The target is RimP from Micrococcaceae, a bacterial maturation factor that helps assemble the small ribosomal subunit. Its site combines strands, loops and short helical turns, with several acidic side chains, a pair of neighbouring arginines and some exposed nonpolar surface. The binder is an antibody Fv. All structures and binding changes described here are a computer model's predictions, and none is an experimental measurement.

Target sequence: MSEQPAGTPSEGQRLKEYLEPTVSAHNLLLEDVEVRSGADHRTVNVIVDLFEGTGSVDLDTLAEVSQAVSTAMDQAPAEPGPAYELEVSSPGIGRPLTLPRHWRRNIGRLVKINLIGEDNIAGRLTEADDESITVVPDLPVKKGMKPKQGEPRVIAYGDIRRGAVDVEFTRSGPLDDDVLEIDEAQEA

Starting design: VH: EVQLVESGGGLVQPGGSLRLSCAASGFTISSASMHWVRQAPGKGLEWVARIYPKAGKTRYADSVKGRFTISADTSKNTAYLQMNSLRAEDTAVYYCAKAKYGVAGLALGVWGQGTLVTVSS VL: DIQMTQSPSSLSASVGDRVTITCRASQDLGDFGIYRLAWYQQKPGKAPKLLIYWATNLESGVPSRFSGSGSGTDFTLTISSLQPEDFATYYCQQSYDGYGTFGQGTKVEIK

Structure prediction before any mutation:
């Protein structure tokens, strides 16, 4: 139980390597394994996704891989610490998009983007390649006015501090600037 | 093979001007983040400027802002550093570098061999 | 502006030693568990070479004896078993604010 030296993998990284064959056998990408520890318990969150395309992980497939992951975890070498709760999920709204494949998976979705040294942008993600994304920004509008879009903007990954998929409301865009700003502030 | 070749260095008087070139091969600079980094003799590395041609974005270190201009000619696959109002402290080897794709654009994965600029009276 | 301070400025070590170089940022570089911090090696008369990106990720072709760690404001480059070819100067670089600021460098000399 000595403190790990520099460069030693975390429990999450060790579990990610351990679970990789199980997730891959279901034709899913293992995005991450997050371990959150409390005093008397810990949560292991296994995040899976499709390799490509813009669709969702099928619910039956998610259930199957969840069962397989649960079985693999029962056979894993014991880690010191409290018992754990296992969660298996796909990436949710607000999860950071940090790699080109994360952005490609979300082409067509509404995104919020915190820029380095510039005002933030929210809008429709229309393209993503290995160096940059393209977003059609939503322009601020007064309450009750029609939504307006700005010109498409190319944004290099190096200028993005944080990006994430945003909530898309069924009403015609934001009805209240305060609601939109509150959501962005909470996510930032 | 990805390569960067700098040219245009030399001896120049204080207050003078010089234009450095960085010829790229093995990739297209229009879709790359290109940087200049300098190193004074016997000193450490100092980041100077960057350009993202596809997005039309540039940034400069405070020490050169207003005096240096980074640019790119995508038809020649070449980045440039126009250096004006040169000072003795601008004496350095100037490196051109390309940021690694997919890693936020600022980890410098490919470097040229450098070109020496000497500012002396 | 973000300042990057390396320690030590120089060190001497023997082949086989574990070497540790530190880099401190004047502010937290964290962004959802990603640290925009890189390590470079520069041998005399040569251009720098990228070793580590995002604080911990080993660049392709770099020997596994090199590793990066750290979080917040404090970062470390470790060479687990120093080799004669590791005689060089090492630099950290932050890119959190988009300006690519380097530390002042650490010269590693082999006894």
């Amino acid at each position: 139980m000595s403190e790990q030296p520099a460069g030693t993998p975390s429990e999450g990284q060790r579990l990610k390597e351990y679970l990789e064959p199980t997730v891959s056998a279901h034709n899913l990408l293992l995005e991450d394994v997050e371990v959150r520890s409390g005093a008397d318990h810990r949560t292991v969150n296994v995040i899976v996704d499709l390799f490509e395309g813009t669709g969702s992980v099928d619910l039956d497939t998610l259930a199957e891989v969840s069962q397989a992951v649960s079985t693999a975890m029962d056979q894993a070498p014991a880690e010191p610490g409290p018992a754990y709760e296992l969660e298996v999920s796909s990436p949710g709204i607000g999860r950071p998009l940090t790699l080109p494949r994360h952005w490609r998976r979300n082409i067509g979705r509404l995104v919020k983007i915190n820029l380095i040294g510039e005002d933030n942008i929210a809008g429709r993600l229309t393209e993503a390649d290995d160096e940059s994304i393209t977003v059609v920004p939503d322009l601020p509008v007064k309450k009750g006015m029609k939504p307006k879009q700005g010109e498409p903007r190319v944004i290099a990954y190096g200028d993005i501090r944080r990006g994430a998929v945003d909530v898309e409301f069924t009403r015609s865009g934001p009805l209240d600037d305060d609601v939109l700003e509150i959501d962005e502030a909470q996510e930032a | 093979e990805v390569q960067l070749v700098e040219s245009g260095g030399g001896l120049v008087q204080p207050g003078g001007s010089l234009r450095l070139s960085c010829a790229a091969s093995g990739f297209t600079i229009s879709s790359a983040s290109m940087h200049w980094v300098r190193q004074a003799p016997g000193k450490g590395l100092e980041w100077v400027a960057r350009i993202y041609p596809k997005a039309g974005k540039t940034r400069y270190a405070d020490s050169v802002k207003g005096r240096f201009t980074i640019s790119a000619d995508t038809s020649k696959n070449t980045a440039y550093l126009q250096m004006n109002s040169l000072r003795a402290e601008d004496t350095a080897v100037y490196y051109c570098a390309k940021a690694k794709y997919g890693v936020a654009g600022l980890a410098l994965g490919v470097w040229g061999q450098g070109t020496l600029v000497t500012v002396s009276s | 502006d973000i300042q990057m301070t390396q320690s030590p400025s120089s060190l001497s070590a023997s082949v086989g030693d574990r070497v540790t170089i530190t880099c401190r940022a004047s502010q937290d570089l964290g962004d959802f568990g990603i640290y925009r911090l890189a390590w470079y090696q520069q041998k005399p008369g040569k251009a720098p070479k990228l070793l580590i990106y995002w604080a911990t990720n080993l660049e392709s072709g770099v020997p596994s004896r090199f590793s990066g760690s750290g979080s917040g404001t404090d970062f470390t480059l470790t060479i687990s078993s120093l080799q004669p070819e590791d005689f060089a100067t090492y630099y950290c670089q932050q890119s959190y604010d988009g300006y690519g600021t380097f530390g002042q460098g650490t010269k590693v000399e082999i006894k």

Residues are numbered sequentially along each chain, without an antibody numbering scheme. In the starting design, CDR-H2 faces the acidic part of the site. Heavy-chain R50 and R59 form salt bridges with target D159, heavy-chain K54 with target D129, and heavy-chain K57 with target E118. Heavy-chain Y52 rests against target A156. The light chain covers target T98, L99, R161 and R162. Each candidate is made from the running best and compared with it.

The first candidate carries light-chain D31Q, and the predicted effect is strongly negative. The aspartate in CDR-L1 lies against target R161, with R162 next door, whereas the glutamine variant cannot be placed reliably on the target. Glutamine is longer and uncharged, so a reasonable inference is that these arginines favor an acidic neighbour.

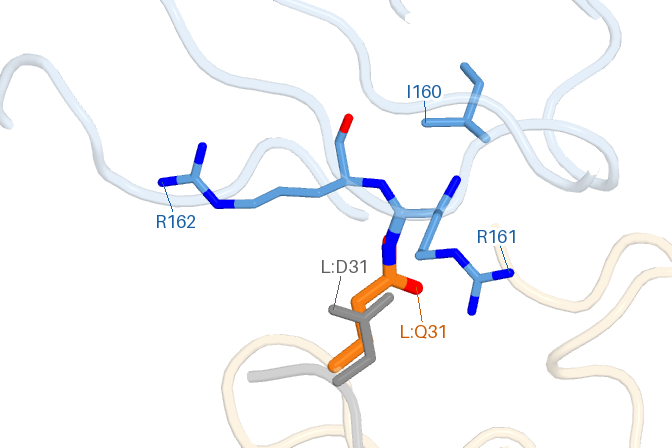
Light-chain D31Q beside target I160, R161 and R162, with the old side chain in gray, the new one in orange and the target's residues in blue. Only one of the repeated predictions is pictured each time, with dashes for its possible hydrogen bonds; the description keeps to bonds found in a majority of the models.

Light-chain Y96V underperforms in silico by a wide margin. This CDR-L3 tyrosine lies along target R161 and hydrogen-bonds to it through both backbone and side chain. Valine has neither a hydroxyl nor a broad ring to lay against an arginine. Their loss probably matters, although the variant's pose is too uncertain to show what remains.

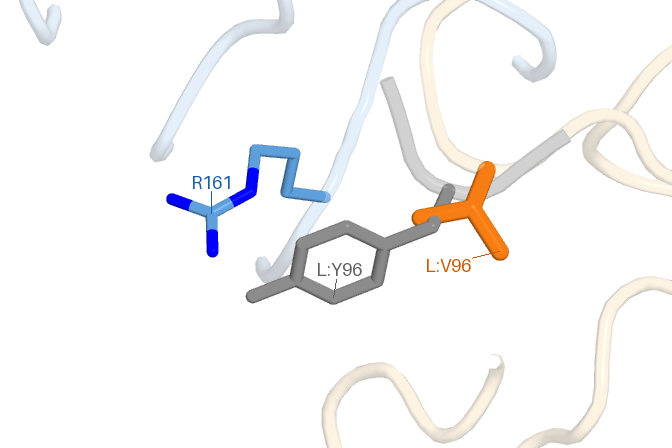
Light-chain Y96V next to target R161.

Combining heavy-chain R50E with light-chain R36K has a negative predicted effect. Heavy-chain R50 pairs with target D159, so glutamate would replace attraction with repulsion. Light-chain R36 hydrogen-bonds to the backbone of target I160, and lysine keeps its charge with a different geometry. The charge reversal is the likelier culprit, but there is no dependable pose and the two changes cannot be separated.

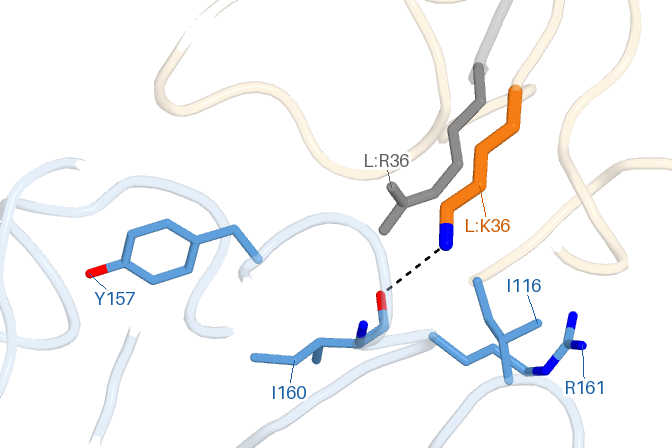
Light-chain R36K among target I116, Y157, I160 and R161.

Next come heavy-chain S31G and light-chain D31F, which together underperform severely in silico. The serine in CDR-H1 only grazes target E131, while the aspartate sits against target R161. The model settles on no clear arrangement for this pair. Glycine may loosen its loop, but the result also fits the D31Q finding, since both candidates remove the negative charge beside the target's arginines.

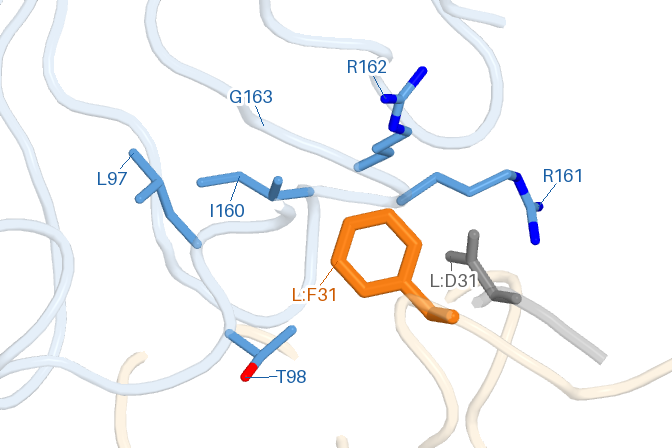
Light-chain D31F, laid onto the earlier design's pose, near target T98, R161 and R162.

For light-chain R36F, the predicted effect is positive. The hydrogen bond from this CDR-L1 arginine to the target I160 backbone gives way to a phenyl ring resting against target R161. An aromatic face suits an arginine, and the substitution also removes a positive charge from a basic neighbourhood.

Other contacts shift too. Light-chain D31 gains a salt bridge with target R162, heavy-chain G105 makes a backbone hydrogen bond with target G158, and heavy-chain S31 closes on target E131, while heavy-chain A55 loses its contact with target V154. The benefit may therefore be spread across the interface. This candidate becomes the running best.

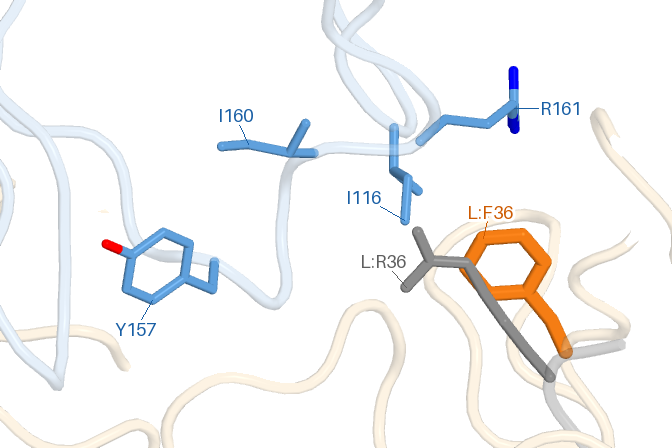
Light-chain R36F with target I116, Y157, I160 and R161.

With heavy-chain Y101R and light-chain F36S, the predicted effect is sharply negative. The tyrosine in CDR-H3 leans on target E131, and the phenylalanine covers target R161. An arginine near a glutamate looks attractive on paper, but the variant yields no trustworthy pose in which to check for a salt bridge. Losing the ring at light-chain 36 is a plausible cause, though the long arginine could also fit poorly. The running best keeps F36.

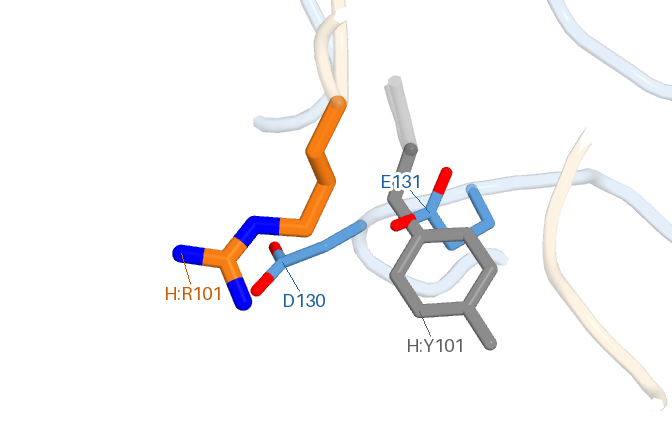
Heavy-chain Y101R near target D130 and E131.

Heavy-chain Y52F performs about level with the running best in silico. The tyrosine contacts target A156, whereas phenylalanine spreads across target S132, V154 and A156, and heavy-chain A55 returns to target V154. The hydroxyl thus seems dispensable on this largely nonpolar strand surface. The broader contact brings no clear gain, and the substitution is not carried forward here.

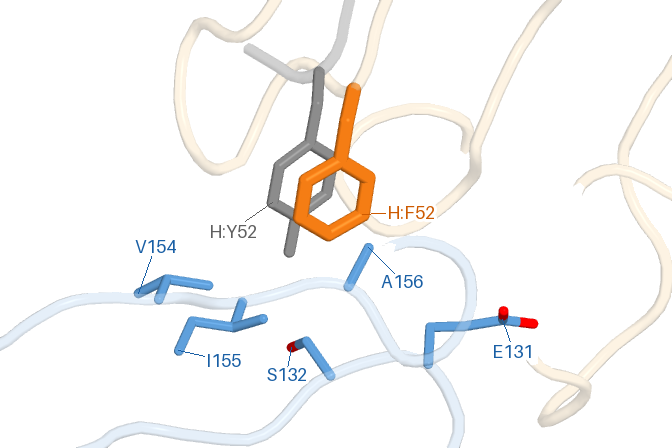
Heavy-chain Y52F over target S132, V154 and A156.

At the same position, heavy-chain Y52D underperforms badly in silico. The ring against target A156 becomes a short, charged side chain, and the binder's placement becomes uncertain. Aspartate would cover the nonpolar patch poorly and bring negative charge near target E131 and D159. Since phenylalanine is tolerated, the ring appears to be the useful part of the tyrosine.

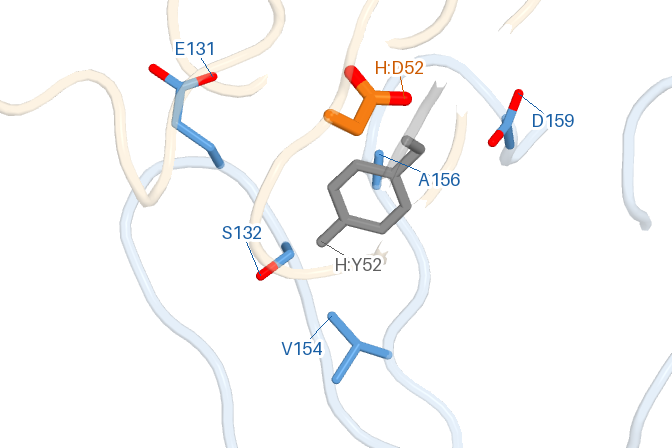
Heavy-chain Y52D near target E131, V154, A156 and D159.

Heavy-chain V103S paired with light-chain F32L has a large negative predicted effect. The valine in CDR-H3 merely brushes target Y157 and G158, while the phenylalanine in CDR-L1 lies against target P96 and R162. Proline and arginine both make good partners for a flat ring, which leucine lacks. That suggests the light-chain change is costly, but without a reliable pose or separate tests, the serine remains a possible cause.

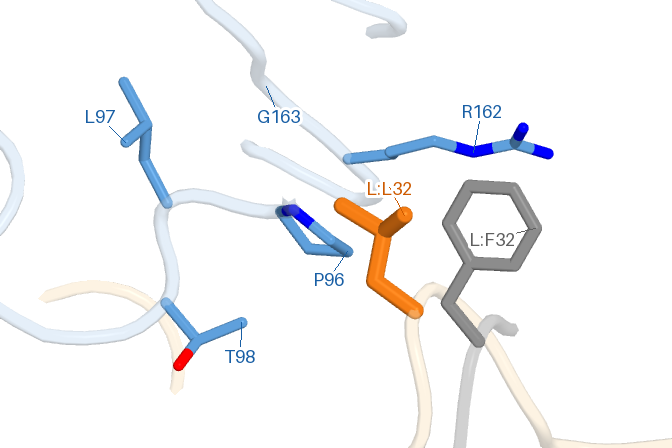
Light-chain F32L, laid onto the earlier design's pose, beside target P96, T98 and R162.

The predicted effect of heavy-chain K57S is roughly neutral. In the running best, this lysine forms salt bridges with target E118 and D159, while serine makes no lasting contact. Heavy-chain R59, however, picks up a salt bridge with target D159. Such compensation may explain how a seemingly valuable charge can go at little cost. With no gain to show, K57 stays.

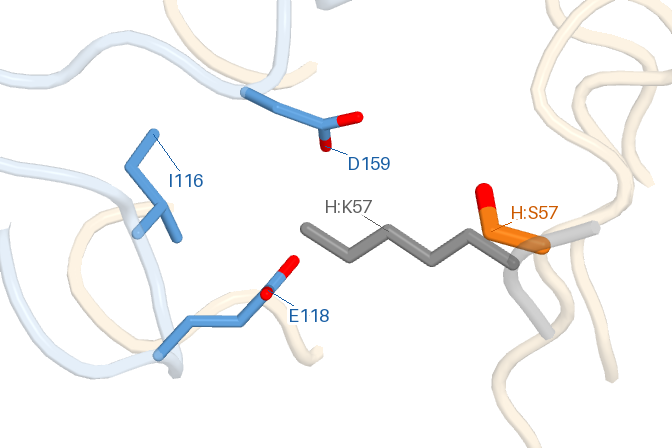
Heavy-chain K57S with target I116, E118 and D159.

A candidate carrying heavy-chain Y101S and L106I outperforms the running best in silico. Where the tyrosine simply rests against target E131, serine hydrogen-bonds to it, and a small hydroxyl donor is a natural partner for a carboxylate. Neither leucine nor isoleucine at heavy-chain 106 holds a persistent target contact, though the change could reshape CDR-H3. The hydrogen bond is the visible explanation, but the credit belongs to the pair, and both are carried forward.

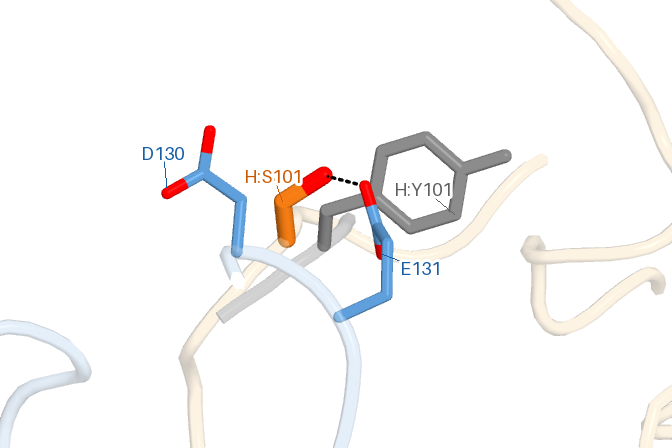
Heavy-chain Y101S beside target D130 and E131.

Heavy-chain S33D leaves the prediction essentially unchanged. The serine in CDR-H1 only skims target A156, and the aspartate has similarly slight contact with target G158. Neither engages the target much, which may be why the added charge is tolerated. The running best retains serine.

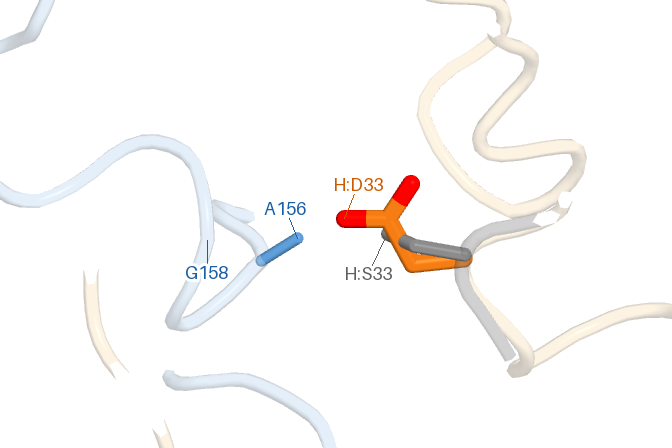
Heavy-chain S33D near target A156 and G158.

When heavy-chain Y52L is combined with light-chain D97E, the predicted effect is strongly negative. In the current running best, the tyrosine hydrogen-bonds to target S132 and rests on target A156, and leucine keeps only the latter contact. In CDR-L3, the aspartate is in marginal contact with target I116 and R161, and glutamate reaches only I116, just as lightly. These modest changes do not fully explain so large a drop. A preference for a ring at heavy-chain 52 fits the earlier results, but D97E may contribute.

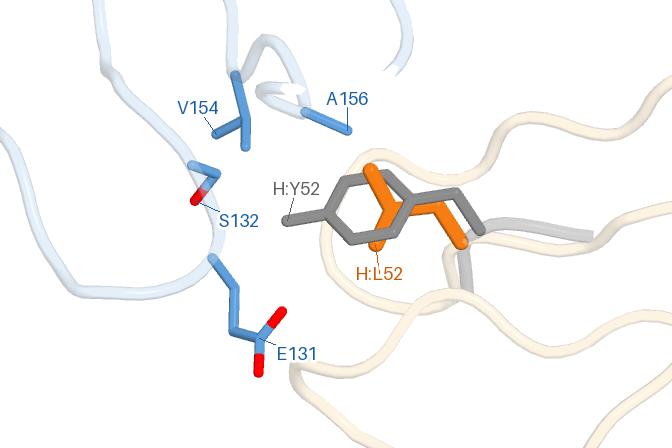
Heavy-chain Y52L over target S132, V154 and A156.

Heavy-chain Y52F together with heavy-chain A104L outperforms the running best in silico. Phenylalanine gives up the hydrogen bond to target S132 but lies across S132, V154 and A156. In CDR-H3, the alanine scarcely reaches target Y157, G158 and I160, whereas leucine nestles against target T98, Y157 and I160. Elsewhere, heavy-chain A55 regains target V154 and heavy-chain K98 forms a salt bridge with target E131, while the backbone hydrogen bond between heavy-chain G105 and target G158 disappears.

Because Y52F alone is neutral in an earlier background, leucine filling a nonpolar recess is the likelier source of the gain. A104L is never tested alone, however, so the two may cooperate. Both are kept.

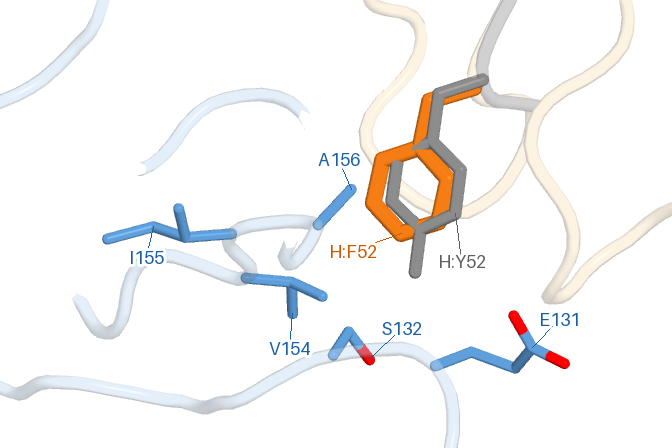
Heavy-chain Y52F against target S132, V154 and A156.

This candidate is the best overall. It carries light-chain R36F and heavy-chain Y52F, Y101S, A104L and L106I, and it far outperforms the starting design in silico, with a confidently modelled interface.

Final design: VH: EVQLVESGGGLVQPGGSLRLSCAASGFTISSASMHWVRQAPGKGLEWVARIFPKAGKTRYADSVKGRFTISADTSKNTAYLQMNSLRAEDTAVYYCAKAKSGVLGIALGVWGQGTLVTVSS VL: DIQMTQSPSSLSASVGDRVTITCRASQDLGDFGIYFLAWYQQKPGKAPKLLIYWATNLESGVPSRFSGSGSGTDFTLTISSLQPEDFATYYCQQSYDGYGTFGQGTKVEIK

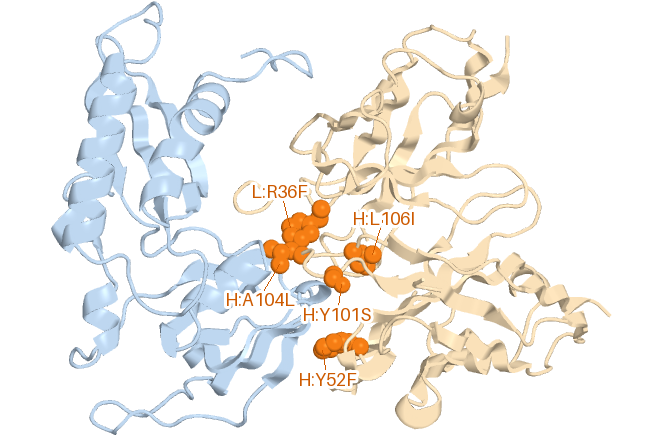
The whole final complex, with the target in pale blue, the binder in pale orange and the side chains that differ from the start as orange spheres.

Around target R161 and R162, the predictions favor aromatic rings with an acidic residue alongside: light-chain F36 and Y96 against R161, light-chain F32 against P96 and R162, and light-chain D31 paired with R162. On the nonpolar surfaces, they favor an aromatic residue at heavy-chain 52 over target V154 and A156 and, more tentatively, leucine at heavy-chain 104 against target T98, Y157 and I160.

The target's acidic residues are met by positive charges and hydrogen-bond donors. Heavy-chain R50 and R59 pair with target D159, heavy-chain K54 with target D129, and heavy-chain K98 and S101 with target E131. Heavy-chain 57 and 33 each tolerate the one replacement tried. The predictions argue most directly against neutralizing light-chain D31, shrinking light-chain Y96 or putting an acid at heavy-chain 52. Paired substitutions add less certain warnings against reversing the charge of heavy-chain R50 and against removing the rings at light-chain 32 and 36.